Mutations in a minibinder against a Desulfobotulus DUF503 domain-containing protein

The target is a DUF503 domain-containing protein from Desulfobotulus.

Target sequence: MKNQRLPKGKGMVCAVGVLVFRIHGCRSLKEKRGAIRPVISKLKNHFNAAIAEVASQDIYQRAEIGFSLVGNETGHVNAMADSLMGMADSFAGVELVDSDFEIFHYSEF

Starting binder sequence: MFRRRRRRDRGGDLEDLIRLLARLLNILSVIAEQADNPQEYLNALAIYQIILSLYRRVARRAGDDDDDDDN

The predicted pose of the binder on its target:
Amino acid sequence: MKNQRLPKGKGMVCAVGVLVFRIHGCRSLKEKRGAIRPVISKLKNHFNAAIAEVASQDIYQRAEIGFSLVGNETGHVNAMADSLMGMADSFAGVELVDSDFEIFHYSEF
Amino acid sequence: MFRRRRRRDRGGDLEDLIRLLARLLNILSVIAEQADNPQEYLNALAIYQIILSLYRRVARRAGDDDDDDDN
């Protein structure tokens, strides 16, 4: 049995979202992977986030990257998500064309 | 962030929330499937469990509202 009881006063806040990139002029899945792997790697290294390509895997010029973040305070998680999206918009070789996320506050029972 | 003012209040809010949560569960399951290491997998799973718990609560409230009242 997992000890599900969190310490008192500890809230759990998470963000889940998607980043949509366009890779201009990309002509192969190998070329797409070369453009997108550094993006995923850099975001993972900078943020404590789970990140993966979640859709459009077979489309050369489009990547949909899902991410998830956790923290214990809403302002912190919101700041991390804003920072993540800002960094995602700064990579050369890809263009961030859309982003969306939701924040959830999960209080213990 | 669930309280957008859409000016349409006829049960759509709860159903919209259910659909959003289901979409987020799908995103999280792909993240977990594609995880590069056990720590990423466990992180995605932890969030998945949180969202699933919320999804079940919202779905039960929708059922209670439908089953209970004036009908």

Every structure and outcome below reflects a computed view of the interface rather than a laboratory measurement.

1. For the binder carrying I27Q, predicted association with the target is disfavored relative to the starting design, which remains the running best. I27, in the binder's first helix, packs against target strand residue V18, whereas the variant cannot be placed reliably on the target. The polar amide of glutamine is probably a poor partner for this nonpolar surface.

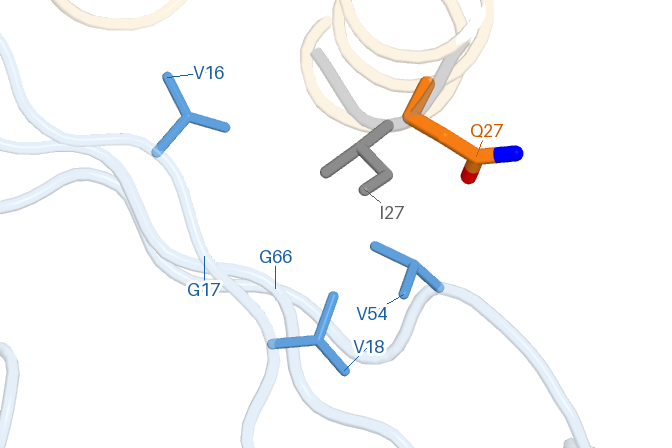
I27Q overlaid on the earlier pose near target V16, V18 and V54, with the old side chain in gray, the new one in orange and target residues in blue. Throughout, dashed lines are the polar contacts of just the one model drawn; some don't hold up in repeat predictions, and the text doesn't count them.

2. When introduced into this binder, I50V has essentially no effect on predicted binding and is not kept. In the second helix, I50 lies against target M12 and Y106. The pose shifts, and the shorter valine retains only Y106, suggesting that the M12 contact is dispensable in this design.

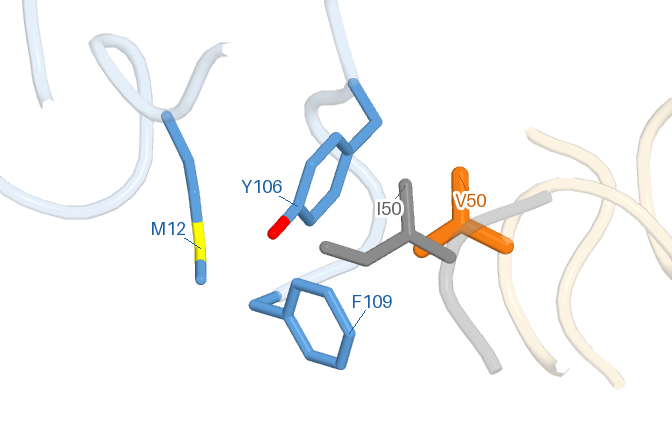
Binder mutation I50V with target M12, Y106 and F109.

3. Following L54V, the target is expected to be bound about as well as by the running best, which stays unchanged. L54 in the second helix rests on target F104, while valine makes no lasting contact. Binder I50 gains packing against target F109, which may offset the loss.

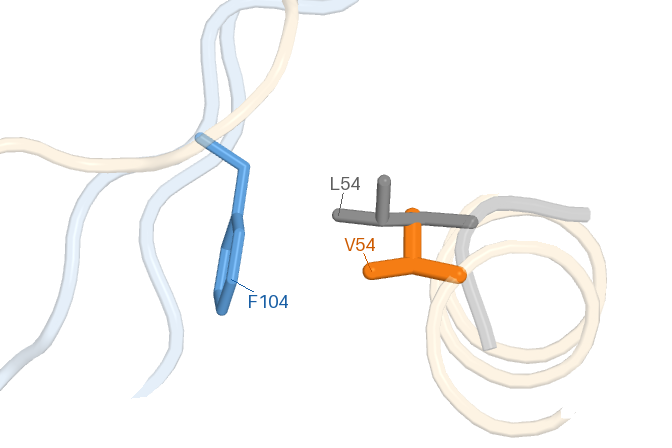
Binder mutation L54V beside target F104.

4. For the binder carrying I31W, modelled association is less favorable than for the running best, and the mutation is dropped. I31 in the first helix sits against target strand residues A50, G66 and F67. Tryptophan yields no dependable binding arrangement. Small residues such as alanine and glycine let a helix approach closely, so the bulky indole probably lacks room.

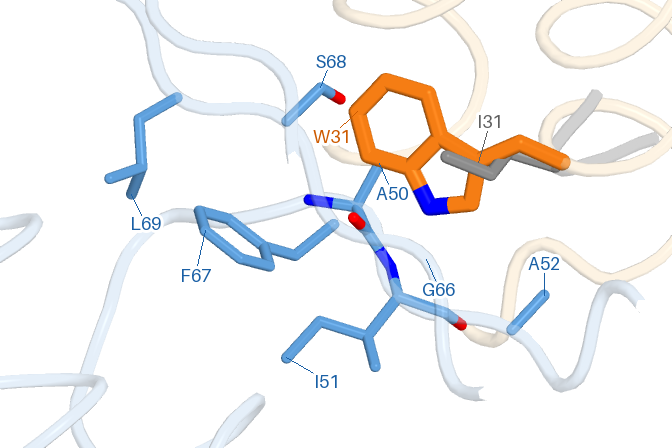
I31W overlaid on the earlier pose, with target A50, A52, G66 and F67.

5. Introducing R57K leaves predicted binding about the same, and arginine is retained. R57 in the second helix packs against target F109, which lysine only grazes. The mutation preserves the positive charge, and the closer packing of arginine appears to add little here.

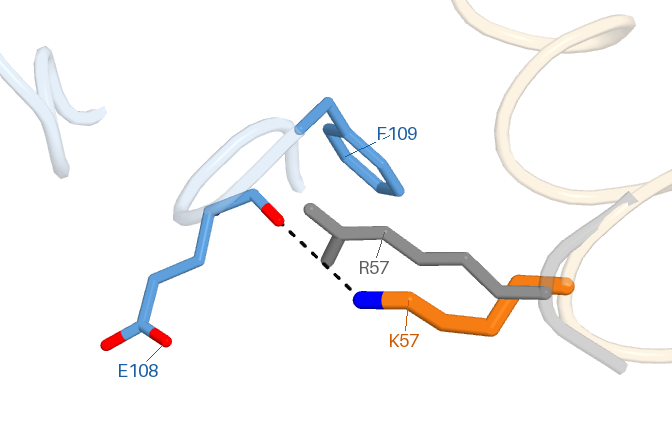
Binder mutation R57K with target E108 and F109.

6. Following I47A and I50Y together, the target is predicted to be bound better than by the running best, and both second-helix mutations are carried forward. I47 contacts target C14, S68 and V70, of which alanine keeps only C14. Where I50 meets target M12 and Y106, tyrosine packs against F104 and Y106 and hydrogen-bonds to the H105 backbone. Binder E40 also gains a hydrogen bond to the backbone of target I51. Shrinking one side chain while enlarging another a turn away may reseat the helix, but neither mutation can be credited alone.

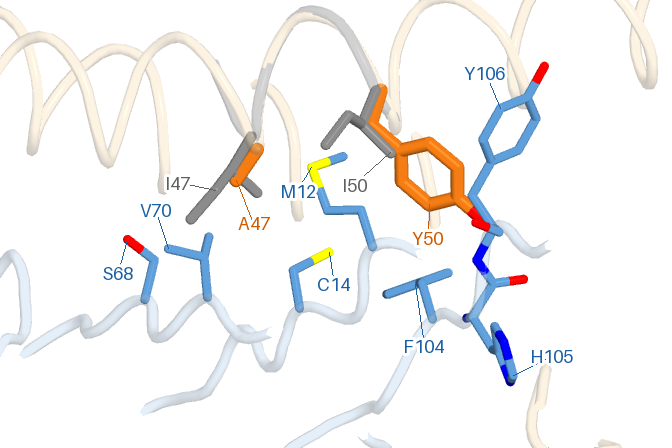
Binder mutations I47A and I50Y with target C14, S68, V70, F104, H105 and Y106.

7. For the binder carrying D36I and L54E, computed association is disfavored relative to the running best, so neither is kept. The binder's loop residue D36 forms a salt bridge with target K44, and L54 covers target F104. The variant's placement is uncertain. Removing a charge partner from the lysine or setting a carboxylate beside an aromatic ring could each be responsible.

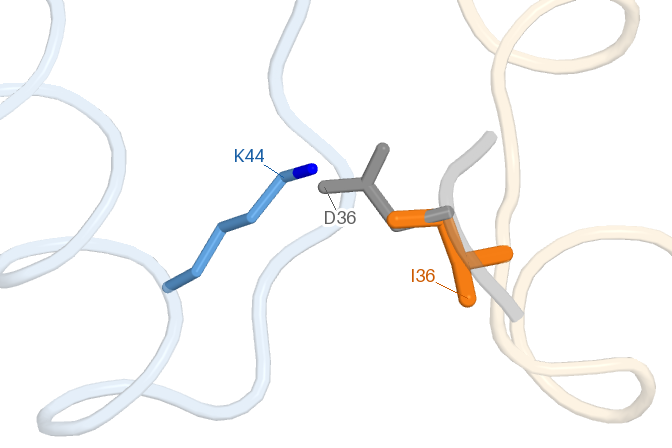
Binder mutation D36I beside target K44.

8. When introduced alone, D36A impairs predicted binding and is discarded. Alanine cannot reproduce the salt bridge from D36 to target K44, and no well-defined complex emerges. The aspartate therefore seems to matter in itself, probably through its charge, although it may also help shape the loop.

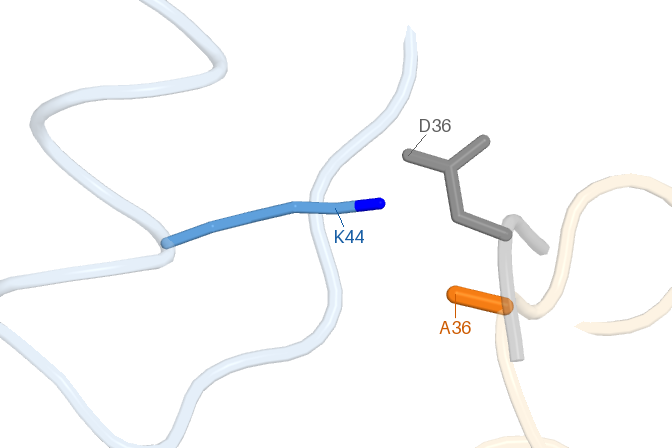
Binder mutation D36A beside target K44.

9. Following L28E and A44R, the target is expected to be bound far worse than by the running best, and both are rejected. L28 in the first helix packs against target V16, while A44 in the second just brushes target S68. The variant has no reliable pose. Burying a charge against valine and crowding arginine into a space occupied by alanine are both plausible costs, which this pairing cannot separate.

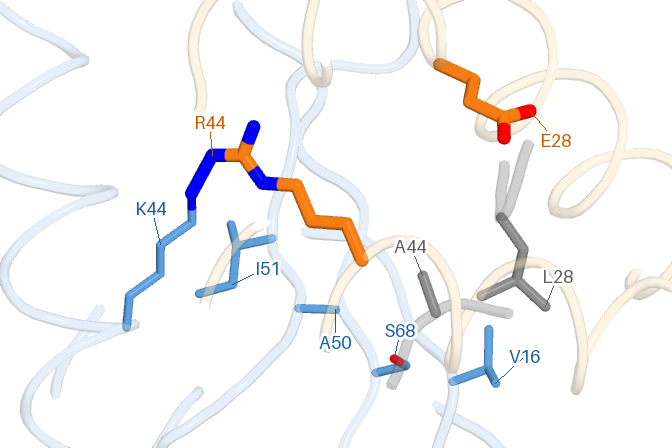
Binder mutations L28E and A44R with target V16, A50, I51 and S68.

10. For the binder carrying Q39L and E40W, predicted association is strongly disfavored, and the running best stands. Early in the second helix, Q39 lightly touches target N48. E40 forms a salt bridge with target K44, packs against A50 and hydrogen-bonds to the target's I51 backbone. The new contacts cannot be assigned with confidence. Tryptophan cannot replace the polar interactions of the carboxylate, a likely cost, though Q39L may contribute too.

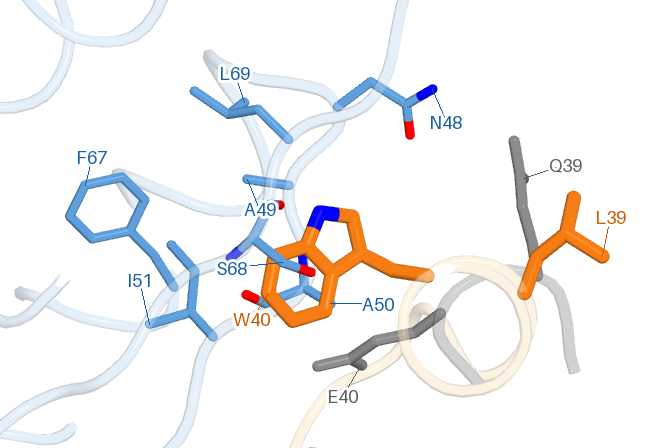
Q39L and E40W overlaid on the earlier pose, with target N48, A49, A50 and I51.

11. Introducing Q39M weakens modelled binding, so glutamine stays. Q39 makes only glancing contact with target N48, yet the methionine variant finds no convincing position on the target. So slight a contact does not readily explain the result, though this site may prefer a polar side chain.

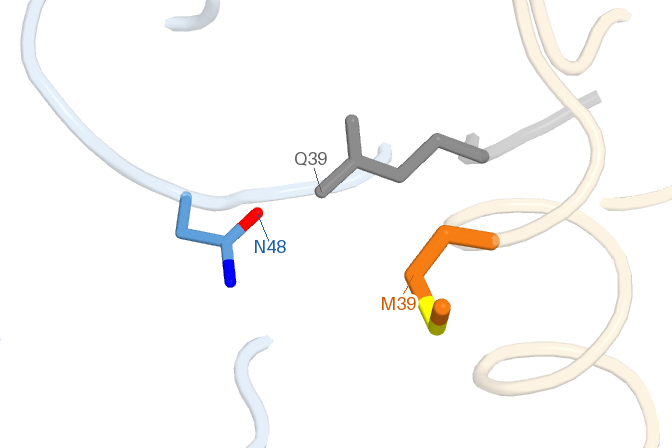
Binder mutation Q39M beside target N48.

12. Following I31L, the target is predicted to be bound better, and this variant becomes the running best. Leucine keeps the contacts of isoleucine with target A50, G66 and F67 and adds target I51, A52 and S68. Binder I27 also gains packing against target V16. Moving the branch point away from the backbone appears to fit these strands more closely, without the bulk of tryptophan.

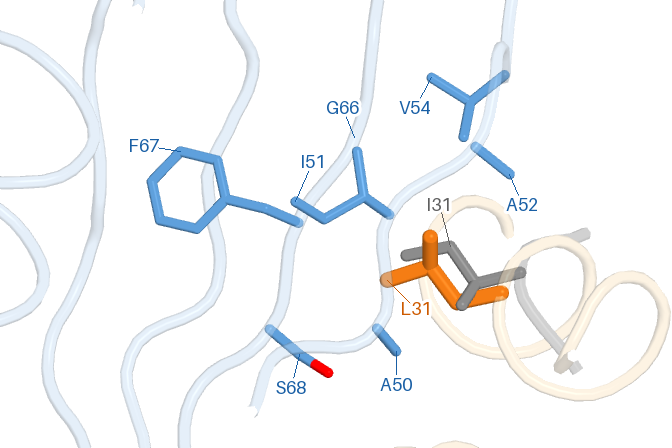
Binder mutation I31L with target A50, I51, A52, G66, F67 and S68.

13. For the binder carrying L31E, computed association is much less favorable than for the running best, and leucine is retained. L31 fills the patch formed by target A50 to A52 and G66 to S68, whereas glutamate leaves the binding mode unresolved. Its carboxylate would probably have to shed water there with no compensating positive charge.

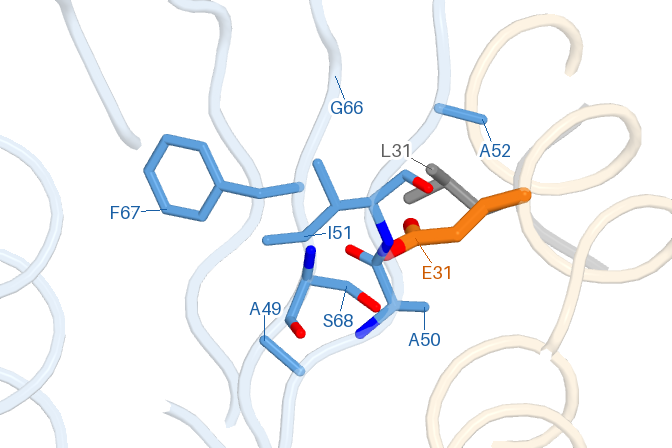
L31E overlaid on the earlier pose, with target A50, I51, A52, G66, F67 and S68.

14. When introduced into this binder, N43I improves predicted binding and is carried forward. N43 in the second helix packs only against target V70. Isoleucine keeps that contact and extends to target N48, A49, A50, S68 and L69. A branched hydrocarbon probably suits this largely nonpolar surface better than an amide, continuing the packing around binder L31.

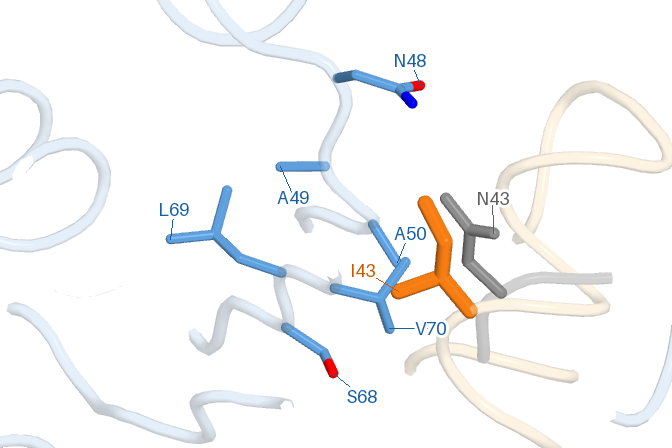
Binder mutation N43I with target N48, A49, A50, S68, L69 and V70.

15. Following E40I, the target is expected to be bound far worse than by the running best, so glutamate stays. E40 packs against target K44 and A50 and forms a salt bridge with that lysine. With isoleucine, no trustworthy pose is obtained. This single mutation suggests that nonpolar packing cannot substitute for the carboxylate, consistent with the variant containing E40W.

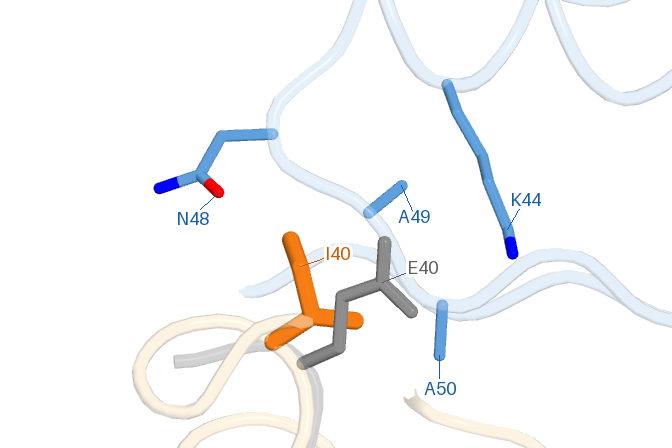
Binder mutation E40I with target K44, N48, A49 and A50.

16. For the binder carrying Y50I, predicted association is strongly favored over the running best, which it replaces. Y50 contacts target F104 and Y106, while the restored isoleucine also reaches M12, V13 and C14 in a shifted pose. Binder E40 regains its hydrogen bond to the target I51 backbone, and binder S53 meets target Y106. Packing is lost between binder I27 and target V18, and between binder I43 and target S68. Isoleucine reaches more of the target than in the starting design, possibly because L31, I43 and A47 let the helix settle differently. A residue adopted within a favorable pair thus need not be the best choice for its position.

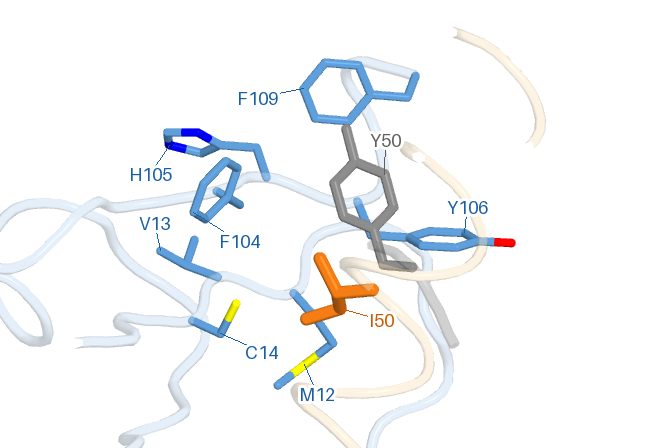
Binder mutation Y50I with target M12, V13, C14, F104 and Y106.

17. Introducing I18L and Q39N has no appreciable effect on predicted binding, and neither is kept. Position 18 in the first helix makes no persistent target contact with either side chain. Q39 now hydrogen-bonds to target N48, and asparagine does the same, so the shorter amide appears sufficient.

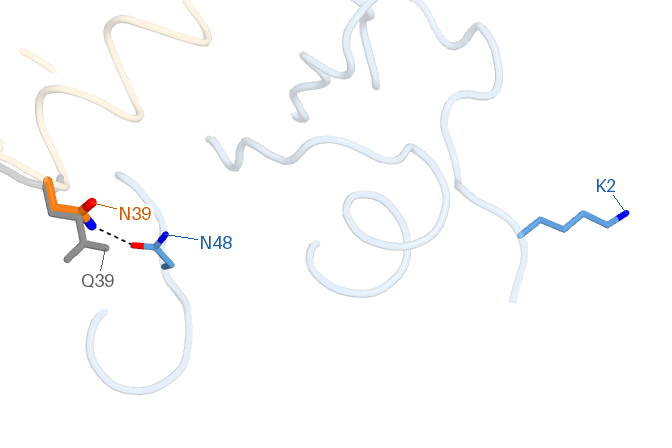
Binder mutation Q39N with target K2 and N48.

The best design overall is variant 16, which differs from the start by I31L, N43I and I47A. It is predicted to bind far better than the starting design, with a confidently modelled interface.

Final binder sequence: MFRRRRRRDRGGDLEDLIRLLARLLNILSVLAEQADNPQEYLIALAAYQIILSLYRRVARRAGDDDDDDDN

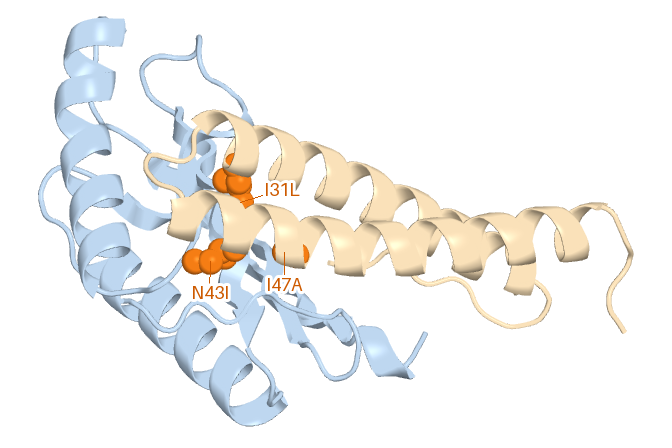
The final complex, with the target in pale blue, the binder in pale orange and side chains that differ from the start as orange spheres.

The predictions favor a binder that lays two helices across the target's strands with closely fitting aliphatic side chains. The best-supported choices are leucine at 31, against target A50 to A52 and G66 to S68, isoleucine at 43, against target N48 to A50 and V70, and isoleucine at 50, between target M12 to C14 and the F104 and Y106 rings. A small alanine at 47 accompanies them, although its effect is never isolated. Binder L21, L24, I27, L28 and I51 extend the nonpolar face.

Beside this face, the predictions favor acidic residues at binder positions 36 and 40 to pair with target K44, and an amide at 39 near target N48. Conservative mutations at binder positions 54 and 57 are tolerated in the starting design. The changes to avoid, judging by predicted binding, are polar or charged residues at packing positions such as 27 and 31, a bulky ring at 31, and nonpolar replacements at 36, 39 or 40.